Designing a minibinder against the Fic protein

The target is the bacterial protein Fic (filamentation induced by cAMP).

Target sequence: MVVREKNDLVQWIRFFLNAIAATAEKSTTTLNDILKLKASLEQSMYPALGKRLKAGQAFFTLLFSNPFASSKSVQKITGLSPKAANDLIGKFVELDILKESTGYQRNRIFVFKSYLDLFNKGEKA

Starting binder sequence: QSFEEELDEAVNEFLAAMSKVKNRRRSIAIVKMLIRMFKGMVYLNNEVIEDGPPDDIRDAKDMARGFKKAVRKLEAMLKKLQ

The two are predicted to dock like this:
């Protein structure tokens, strides 16, 4: 899904916060779920990144602490050029690690959706 | 309505819902994760403020104010939980 306006971002954040609150008492997300997701995505990531594997691993690790990314944030985390950072983001989108989310037309924001979805299990929209 | 105002409404709704959650350790983990996320959003918007076109800077300031306010409210909730 491509979202191009900040109004779409706040609507997504509202939905996300509601889902988090609704599932908070159920205790459905565990460390085991997070470790399983991480291992699964690493299996697809390792063969796909080639010479960028070290940069990709660093970026992937930080997504668990901050599941939002932009081209500028990737450049800062990895030290890559703008083009290389965009290429890395593109690989992560191809691997279904990142989804393009709401944001500015020029400063698009990407989301580690499958990680956030662990906190949304059982939420009815 | 500005981004700051809309986000603040969403955060207030969230905090009210979280006040009813009895699983204290899960509440702490969730609030800590959200603080990290929203601090990241402040950082991303500050980059636009420093080096963006004028129209983007205005929107980034609105968003940064919103995320900063959200962080303050979440930090207050965290302090109550700890």
């Amino acid at each position: 899904m491509v979202v191009r306006e900040k109004n779409d971002l706040v609507q997504w954040i509202r939905f996300f916060l509601n889902a988090i609150a609704a599932t908070a008492e159920k205790s459905t997300t565990t460390l085991n779920d997070i470790l399983k997701l991480k291992a699964s995505l690493e299996q697809s990531m390792y063969p796909a990144l080639g010479k960028r594997l070290k940069a990709g691993q660093a970026f992937f690790t930080l997504l668990f602490s901050n599941p939002f990314a932009s081209s500028k944030s990737v450049q800062k985390i990895t030290g890559l050029s703008p083009k290389a950072a965009n290429d890395l983001i593109g690989k992560f989108v191809e691997l279904d690690i990142l989804k393009e989310s709401t944001g500015y037309q020029r400063n698009r924001i990407f989301v580690f959706k499958s990680y956030l979805d662990l906190f949304n299990k059982g939420e009815k929209a | 309505q500005s981004f700051e105002e809309e986000l603040d409404e969403a955060v207030n709704e969230f905090l009210a819902a979280m006040s009813k959650v009895k699983n204290r350790r899960r509440s702490i983990a969730i609030v800590k994760m959200l603080i990290r996320m929203f601090k990241g959003m402040v950082y991303l918007n500050n980059e636009v403020i420093e080096d963006g076109p004028p129209d983007d800077i205005r929107d980034a300031k609105d968003m940064a104010r919103g995320f900063k306010k959200a962080v303050r409210k979440l930090e207050a909730m965290l302090k109550k939980l700890q």

All structures and binding outcomes described here are computed predictions, not measurements.

The starting design, our first reference, has no reliable placement on the target, so its contacts are unknown. Does changing the binder from E to D at position 6 and P to G at position 53 sacrifice predicted binding strength?

Prediction: No, strength is roughly preserved. Neither a shorter acid in helix 1 nor a more flexible loop settles the binder in this pairing, and the reference stays.

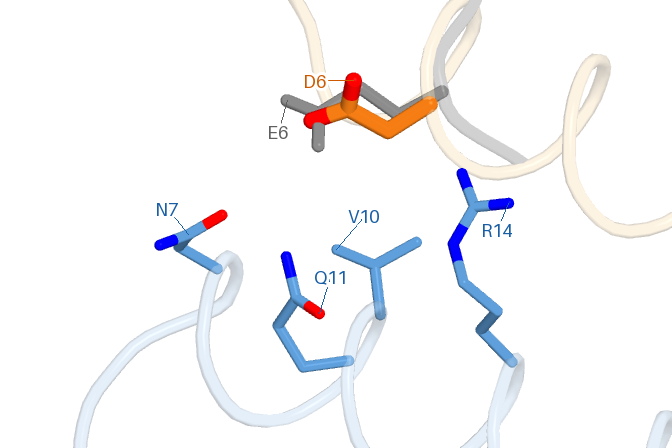
E to D at position 6 near target V10, Q11 and R14, with the old side chain gray, the new one orange and target residues blue. Here and below, any dashes link polar atoms that lie close in one sampled model; the description keeps to bonds found in a majority of the models.

Is a mutant with K to E at position 22, in a loop, and R to H at position 26, in helix 2, expected to bind the target worse?

Prediction: No, about equally. Removing positive charge leaves the placement uncertain, and neither replacement is kept.

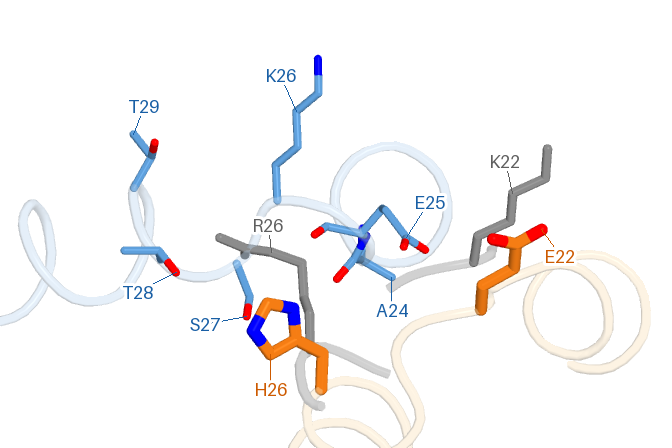
K to E at position 22 and R to H at position 26, with target residues A24 through T29.

I need a binder at least as good as the reference. Does L to Y at position 7, in helix 1, with M to Y at position 37, in helix 2, clear that bar?

Prediction: No, it falls short. Both sites gain a ring with a polar hydroxyl, but there are no dependable contacts to explain the decline.

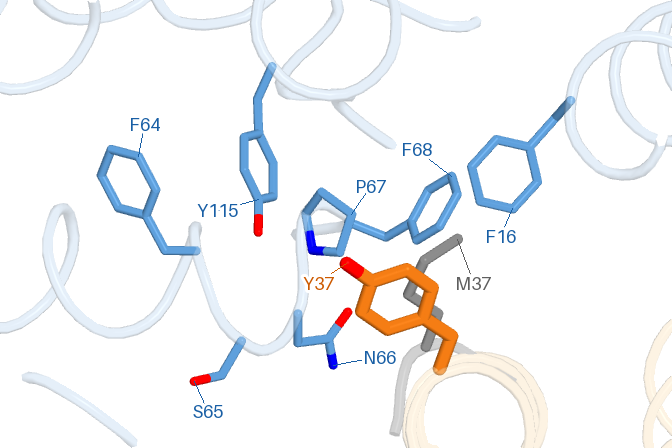
M to Y at position 37, with target F16, P67, F68 and Y115.

If E to Q at position 13 were adopted in the binder's first helix, would it be worth keeping?

Prediction: Not especially; computed binding barely changes. Trading the acid for a neutral amide of similar size leaves the binder without a clear position.

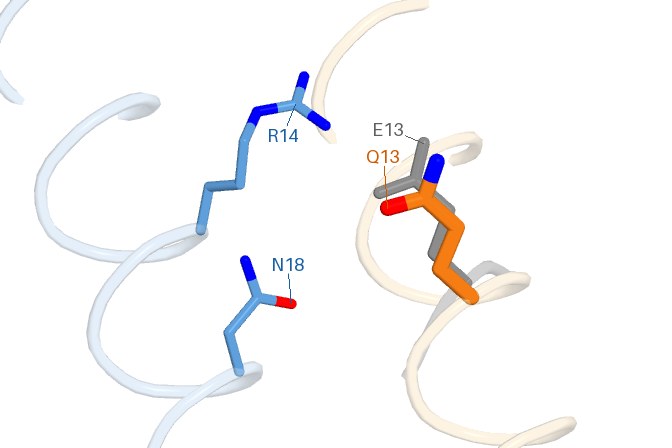
E to Q at position 13, with target R14 and N18.

What is the verdict on E to D at position 13 and M to R at position 18, both in helix 1?

Prediction: Neutral. The mutant shortens an acid and swaps a greasy side chain for a charged one, yet its docking remains unresolved. The starting design is still the reference.

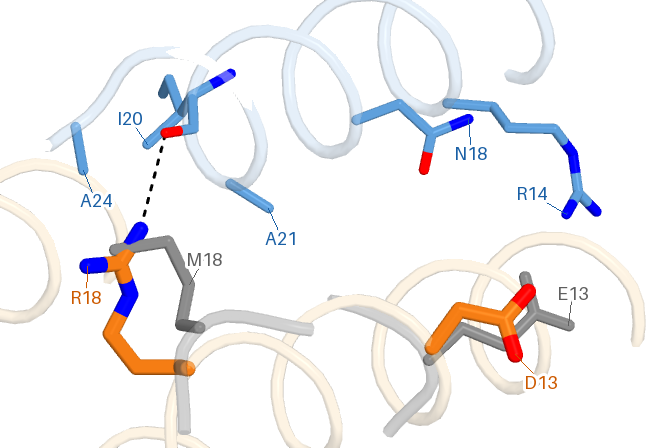
E to D at position 13 and M to R at position 18, with target R14, N18, A21 and A24.

If we change L to K at position 7, in helix 1, and A to L at position 60, in helix 3, do we lose predicted affinity?

Prediction: Yes, affinity falls. Lysine may be a poor substitute for a hydrophobic residue, but without a trustworthy complex neither replacement can be blamed.

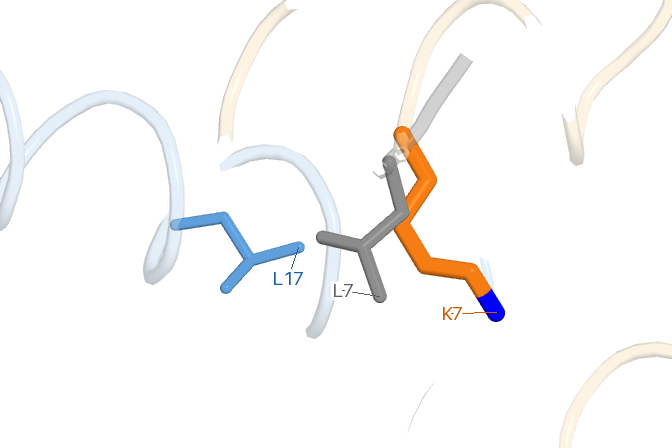
L to K at position 7 near target L17, with the old binder laid onto the new pose.

Does changing E to I at position 9, in helix 1, and F to L at position 38, in helix 2, sacrifice modelled binding strength?

Prediction: No, strength is about the same. How the binder sits is still unclear, and the pair is not carried forward.

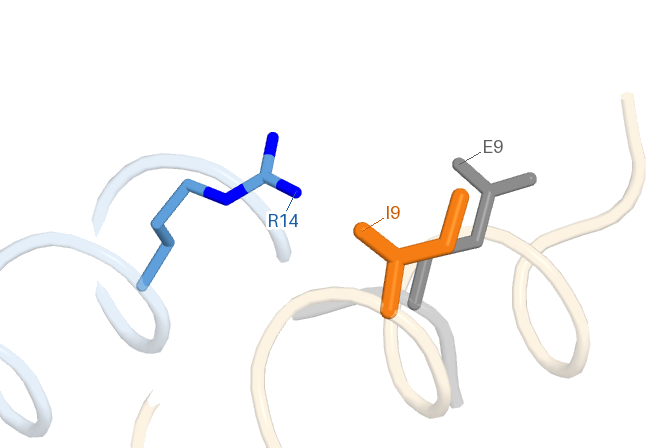
E to I at position 9, with target R14.

Is the mutant with M to W at position 37, a helix 2 site with no established contacts, expected to bind worse?

Prediction: No, better, and it becomes the reference. The binder now takes a well-defined position, with its W37 against target W12, I13, F16, P67 and F68. The broad indole ring probably anchors it in this hydrophobic patch. Tyrosine brought no such gain here, though it is smaller and came with a second replacement.

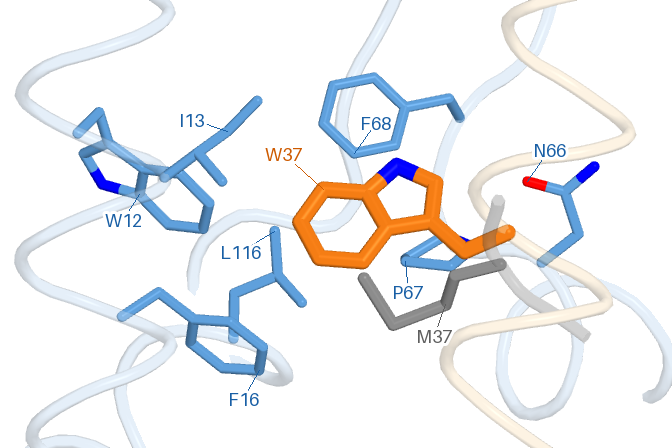
M to W at position 37, with target W12, I13, F16, P67 and F68.

Binder N45, in helix 2, hydrogen-bonds to target Y104, while binder loop residue D51 grazes target K72. Does N to G at position 45 with D to W at position 51 at least match the reference?

Prediction: No, it falls short, and the placement becomes uncertain again. Glycine cannot make a side-chain hydrogen bond and may loosen the helix, while tryptophan removes an acid beside a positive target residue.

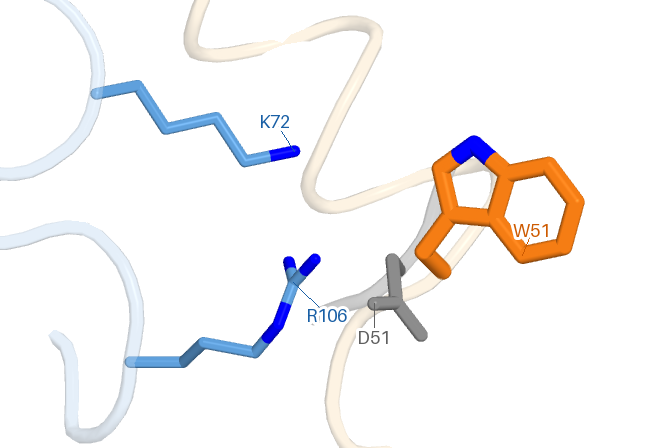
D to W at position 51, with target K72 and R106.

Binder F14, in helix 1, rests on target L17, I20 and A21, and binder N45 bonds to target Y104. Would F to W at position 14 and N to V at position 45 be worth keeping?

Prediction: No, computed binding declines, and no reliable complex emerges. Tryptophan may crowd the target helix, and valine lacks asparagine's hydrogen-bonding amide. Either could be responsible.

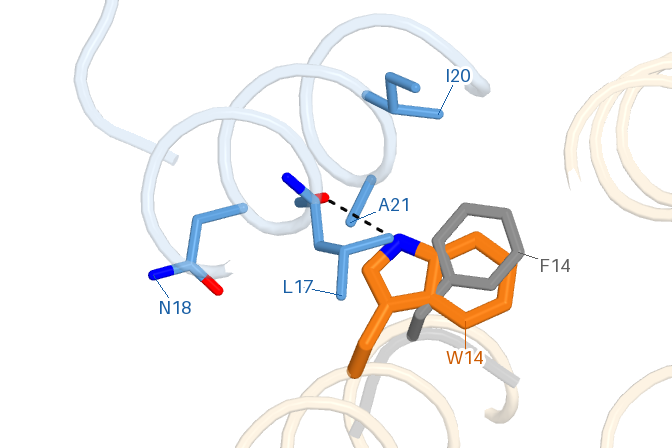
F to W at position 14, with target L17, I20 and A21.

In the binder's second helix, I30 lies against target I20 and A24, and F38 brushes target I13. What is the verdict on I to W at position 30 and F to L at position 38?

Prediction: Detrimental. The binder loses its defined position, perhaps because tryptophan is too bulky where the helices meet. The leucine appeared earlier in a neutral pair, but that binder had no settled interface, so it cannot be cleared.

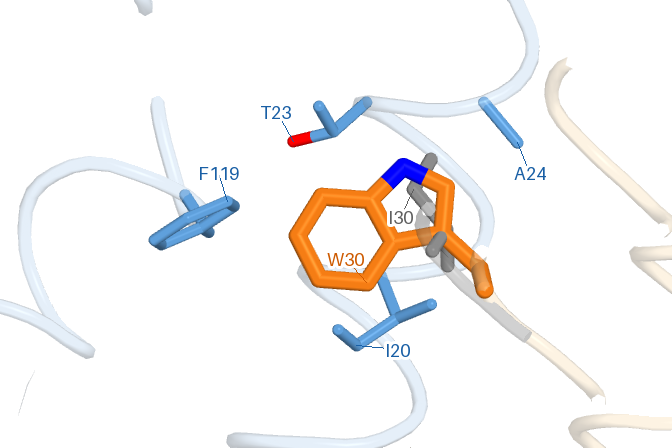
I to W at position 30, with target I20, T23, A24 and F119.

Binder L44, in helix 2, just reaches target S70, and binder F67, in helix 3, sits against target I13. If we change L to N at position 44 and F to Y at position 67, do we lose predicted affinity?

Prediction: Yes, affinity falls, and the docking turns doubtful. Both replacements add polar groups, which may be costly to bury without hydrogen-bond partners.

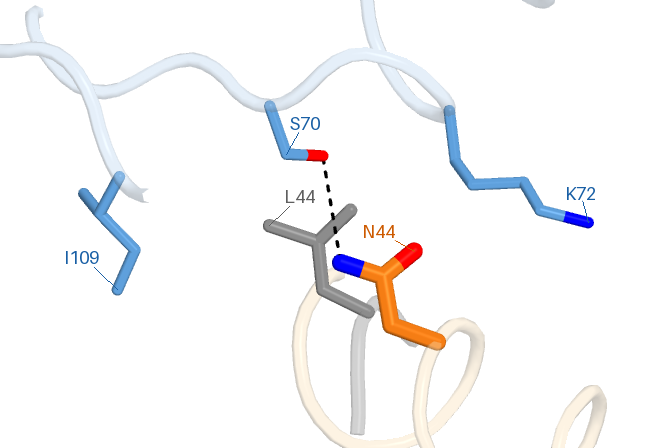
L to N at position 44, with target S70, K72 and I109.

Binder loop residue P53 makes only glancing contact with target R106. Does P to D at position 53 sacrifice computed binding strength?

Prediction: No, strength is preserved. The aspartate also merely skims target R106 and forms no salt bridge, which may be why the complementary charge adds little. The reference is unchanged.

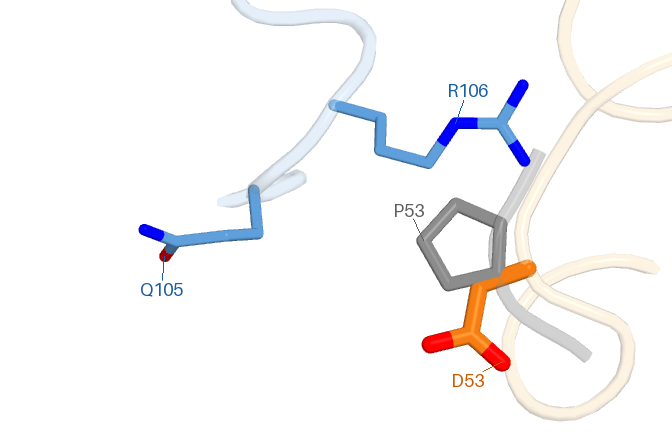
P to D at position 53, with target Q105 and R106.

In helix 2, binder R36 lightly touches target N66, and binder V48 does the same to target N107. Is a mutant with R to S at position 36 and V to A at position 48 expected to bind worse?

Prediction: No, better, and both replacements join the reference. Binder S36 still only grazes target N66, but A48 nestles against target Y104 and N107. Binder W37 gains a hydrogen bond to the backbone of target S65, while binder M41 and L44 gain packing with target I109 and A69, respectively. Smaller side chains may let the helix sit closer, though their contributions cannot be separated.

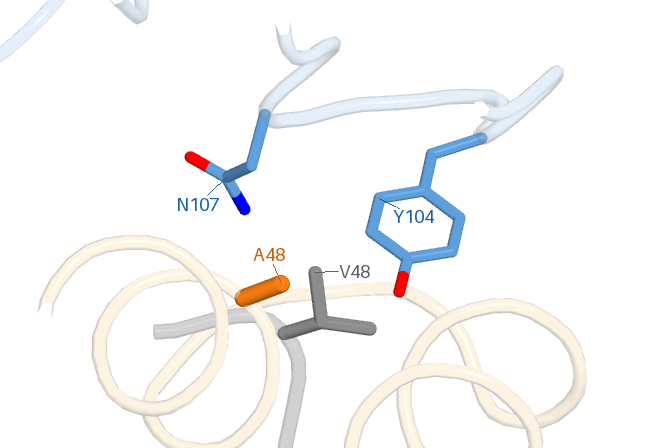
V to A at position 48, with target Y104 and N107.

Binder F3, in helix 1, leans on target K6, L9 and V10, while binder G40, in helix 2, scarcely meets target N66. I need to match the reference at least. Does F to M at position 3 with G to N at position 40 clear that bar?

Prediction: Yes, and surpasses it, becoming the reference. Binder M3 retains target K6 and V10. Binder N40 packs against target N66 and hydrogen-bonds both to it and to the backbone of target F68. Other contacts shift, with binder W37 gaining target F68 and binder E6 losing target V10. The amide's new bonds are a plausible cause, but neither replacement is tested alone.

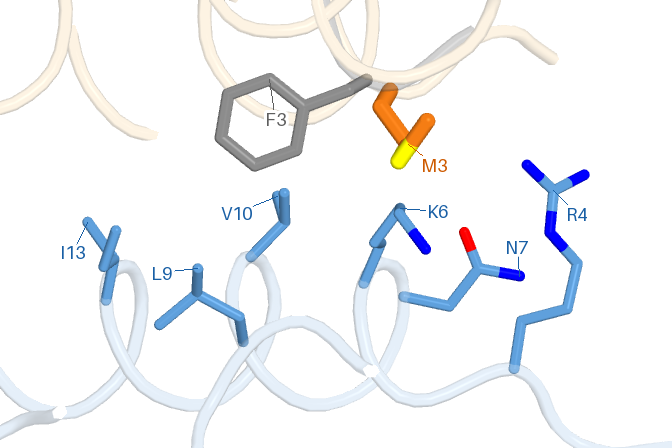
F to M at position 3, with target K6, N7, L9 and V10.

Binder F14 still covers target L17, I20 and A21, and binder N45 still bonds to target Y104. If F to Y at position 14 and N to M at position 45 were adopted, would they be worth keeping?

Prediction: No, modelled binding declines sharply. Binder Y14 keeps the same partners, but M45 trades the hydrogen bond for packing with target I109. Binder M18 loses target A21 and A24, and binder K22 loses its backbone bond to target E25. The cost may come from the missing bond to Y104, from the added hydroxyl displacing helix 1, or both.

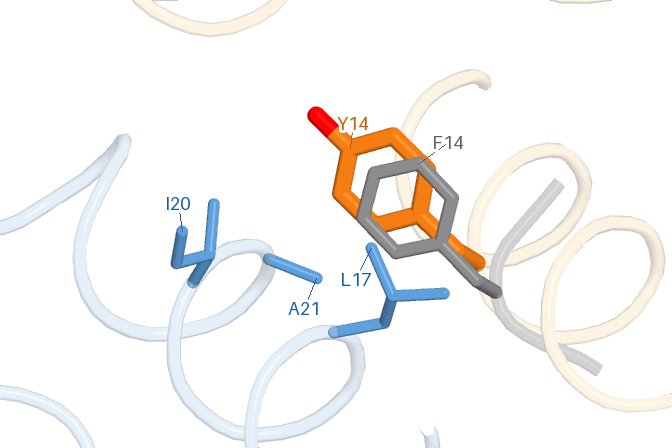
F to Y at position 14, with target L17, I20 and A21.

Binder D59, in helix 3, forms a salt bridge with target K6, and binder N45 has its bond to target Y104. What is the verdict on N to V at position 45 and D to F at position 59?

Prediction: Strongly detrimental. Binder V45 hardly reaches target I109, and F59 finds no lasting partner. New packing elsewhere, including binder F38 on target I13, apparently cannot make up for the lost polar interactions.

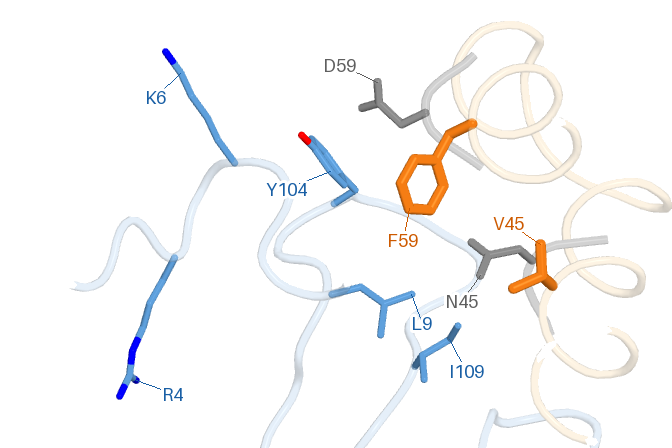
N to V at position 45 and D to F at position 59, with target R4, K6, Y104 and I109.

Binder A10, in helix 1, sits against target R14. Binder D56, in helix 3, contacts target Y104 and Q105 and hydrogen-bonds to the backbone of target Q105 and R106. If we change A to K at position 10 and D to S at position 56, do we lose predicted affinity?

Prediction: Yes, affinity falls steeply, and the binder has no dependable placement. Lysine probably crowds and repels target R14, while serine may be too short to hold the target loop.

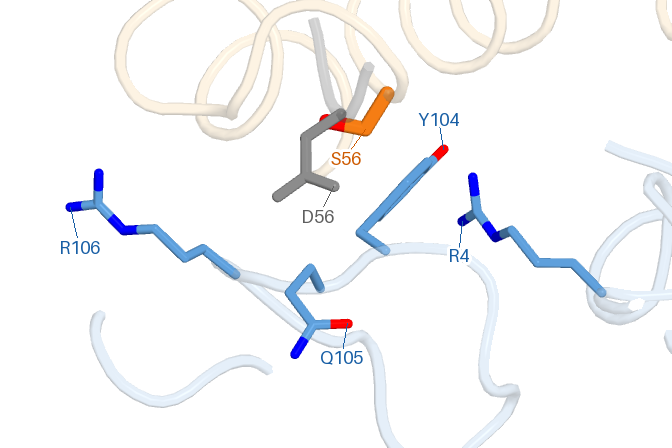
D to S at position 56, with target R4, Y104, Q105 and R106.

Binder F67, in helix 3, presses on target I13. Does F to L at position 67 sacrifice predicted binding strength?

Prediction: No, strength improves greatly, and this mutant becomes the reference. Binder L67 only brushes target I13, but binder L7 now packs there, M3 reaches target N7, and W37 reaches target F119. Binder M18, M41 and P53 lose packing with target A21, I109 and R106, respectively. The leucine's own contact does not explain the gain. A smaller, still nonpolar residue may let the helices settle better, which would also fit the decline of the pair containing tyrosine here.

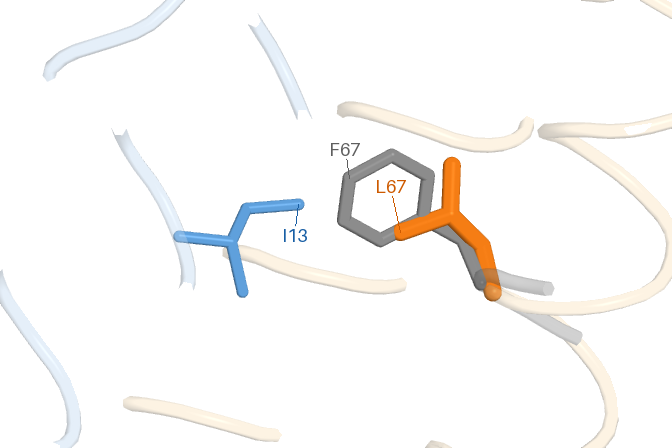
F to L at position 67, with target I13.

This last mutant is the best overall and is predicted to bind far better than the start, with a confidently modelled interface. It carries F to M at position 3, R to S at position 36, M to W at position 37, G to N at position 40, V to A at position 48 and F to L at position 67.

Final binder sequence: QSMEEELDEAVNEFLAAMSKVKNRRRSIAIVKMLISWFKNMVYLNNEAIEDGPPDDIRDAKDMARGLKKAVRKLEAMLKKLQ

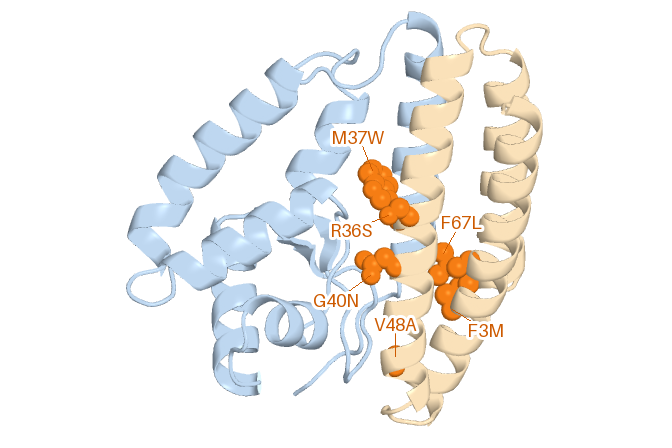
The final complex, with the target pale blue, the binder pale orange and side chains that differ from the start as orange spheres.

What does this target want from a binder? The predictions favor a hydrophobic center, with tryptophan at binder position 37 against target F16, P67, F68, Y115, L116 and F119, and leucine rather than an aromatic ring at position 67. These are the two gains traced to single replacements. Binder L7, F14, I30, L34 and F38 extend the nonpolar surface along the target helix from I13 to A24.

Around that center, the predictions favor specific polar partners: binder N40 for target N66 and the F68 backbone, binder N45 for target Y104, and binder D56 for target R4 and the Q105 and R106 backbone. They also favor small residues at binder positions 10, 36 and 48. In the final model, binder E9 and E13 form salt bridges with target R14.

The predictions argue against positive charge facing target R14, extra bulk at binder positions 14 and 30, polar groups at 7, 44 and 67, and removal of the acids at 56 and 59. Every mutant lacking binder N45 also fares worse. These warnings, like the preferences around the center, rest on paired replacements, so each is less certain than the lessons at positions 37 and 67.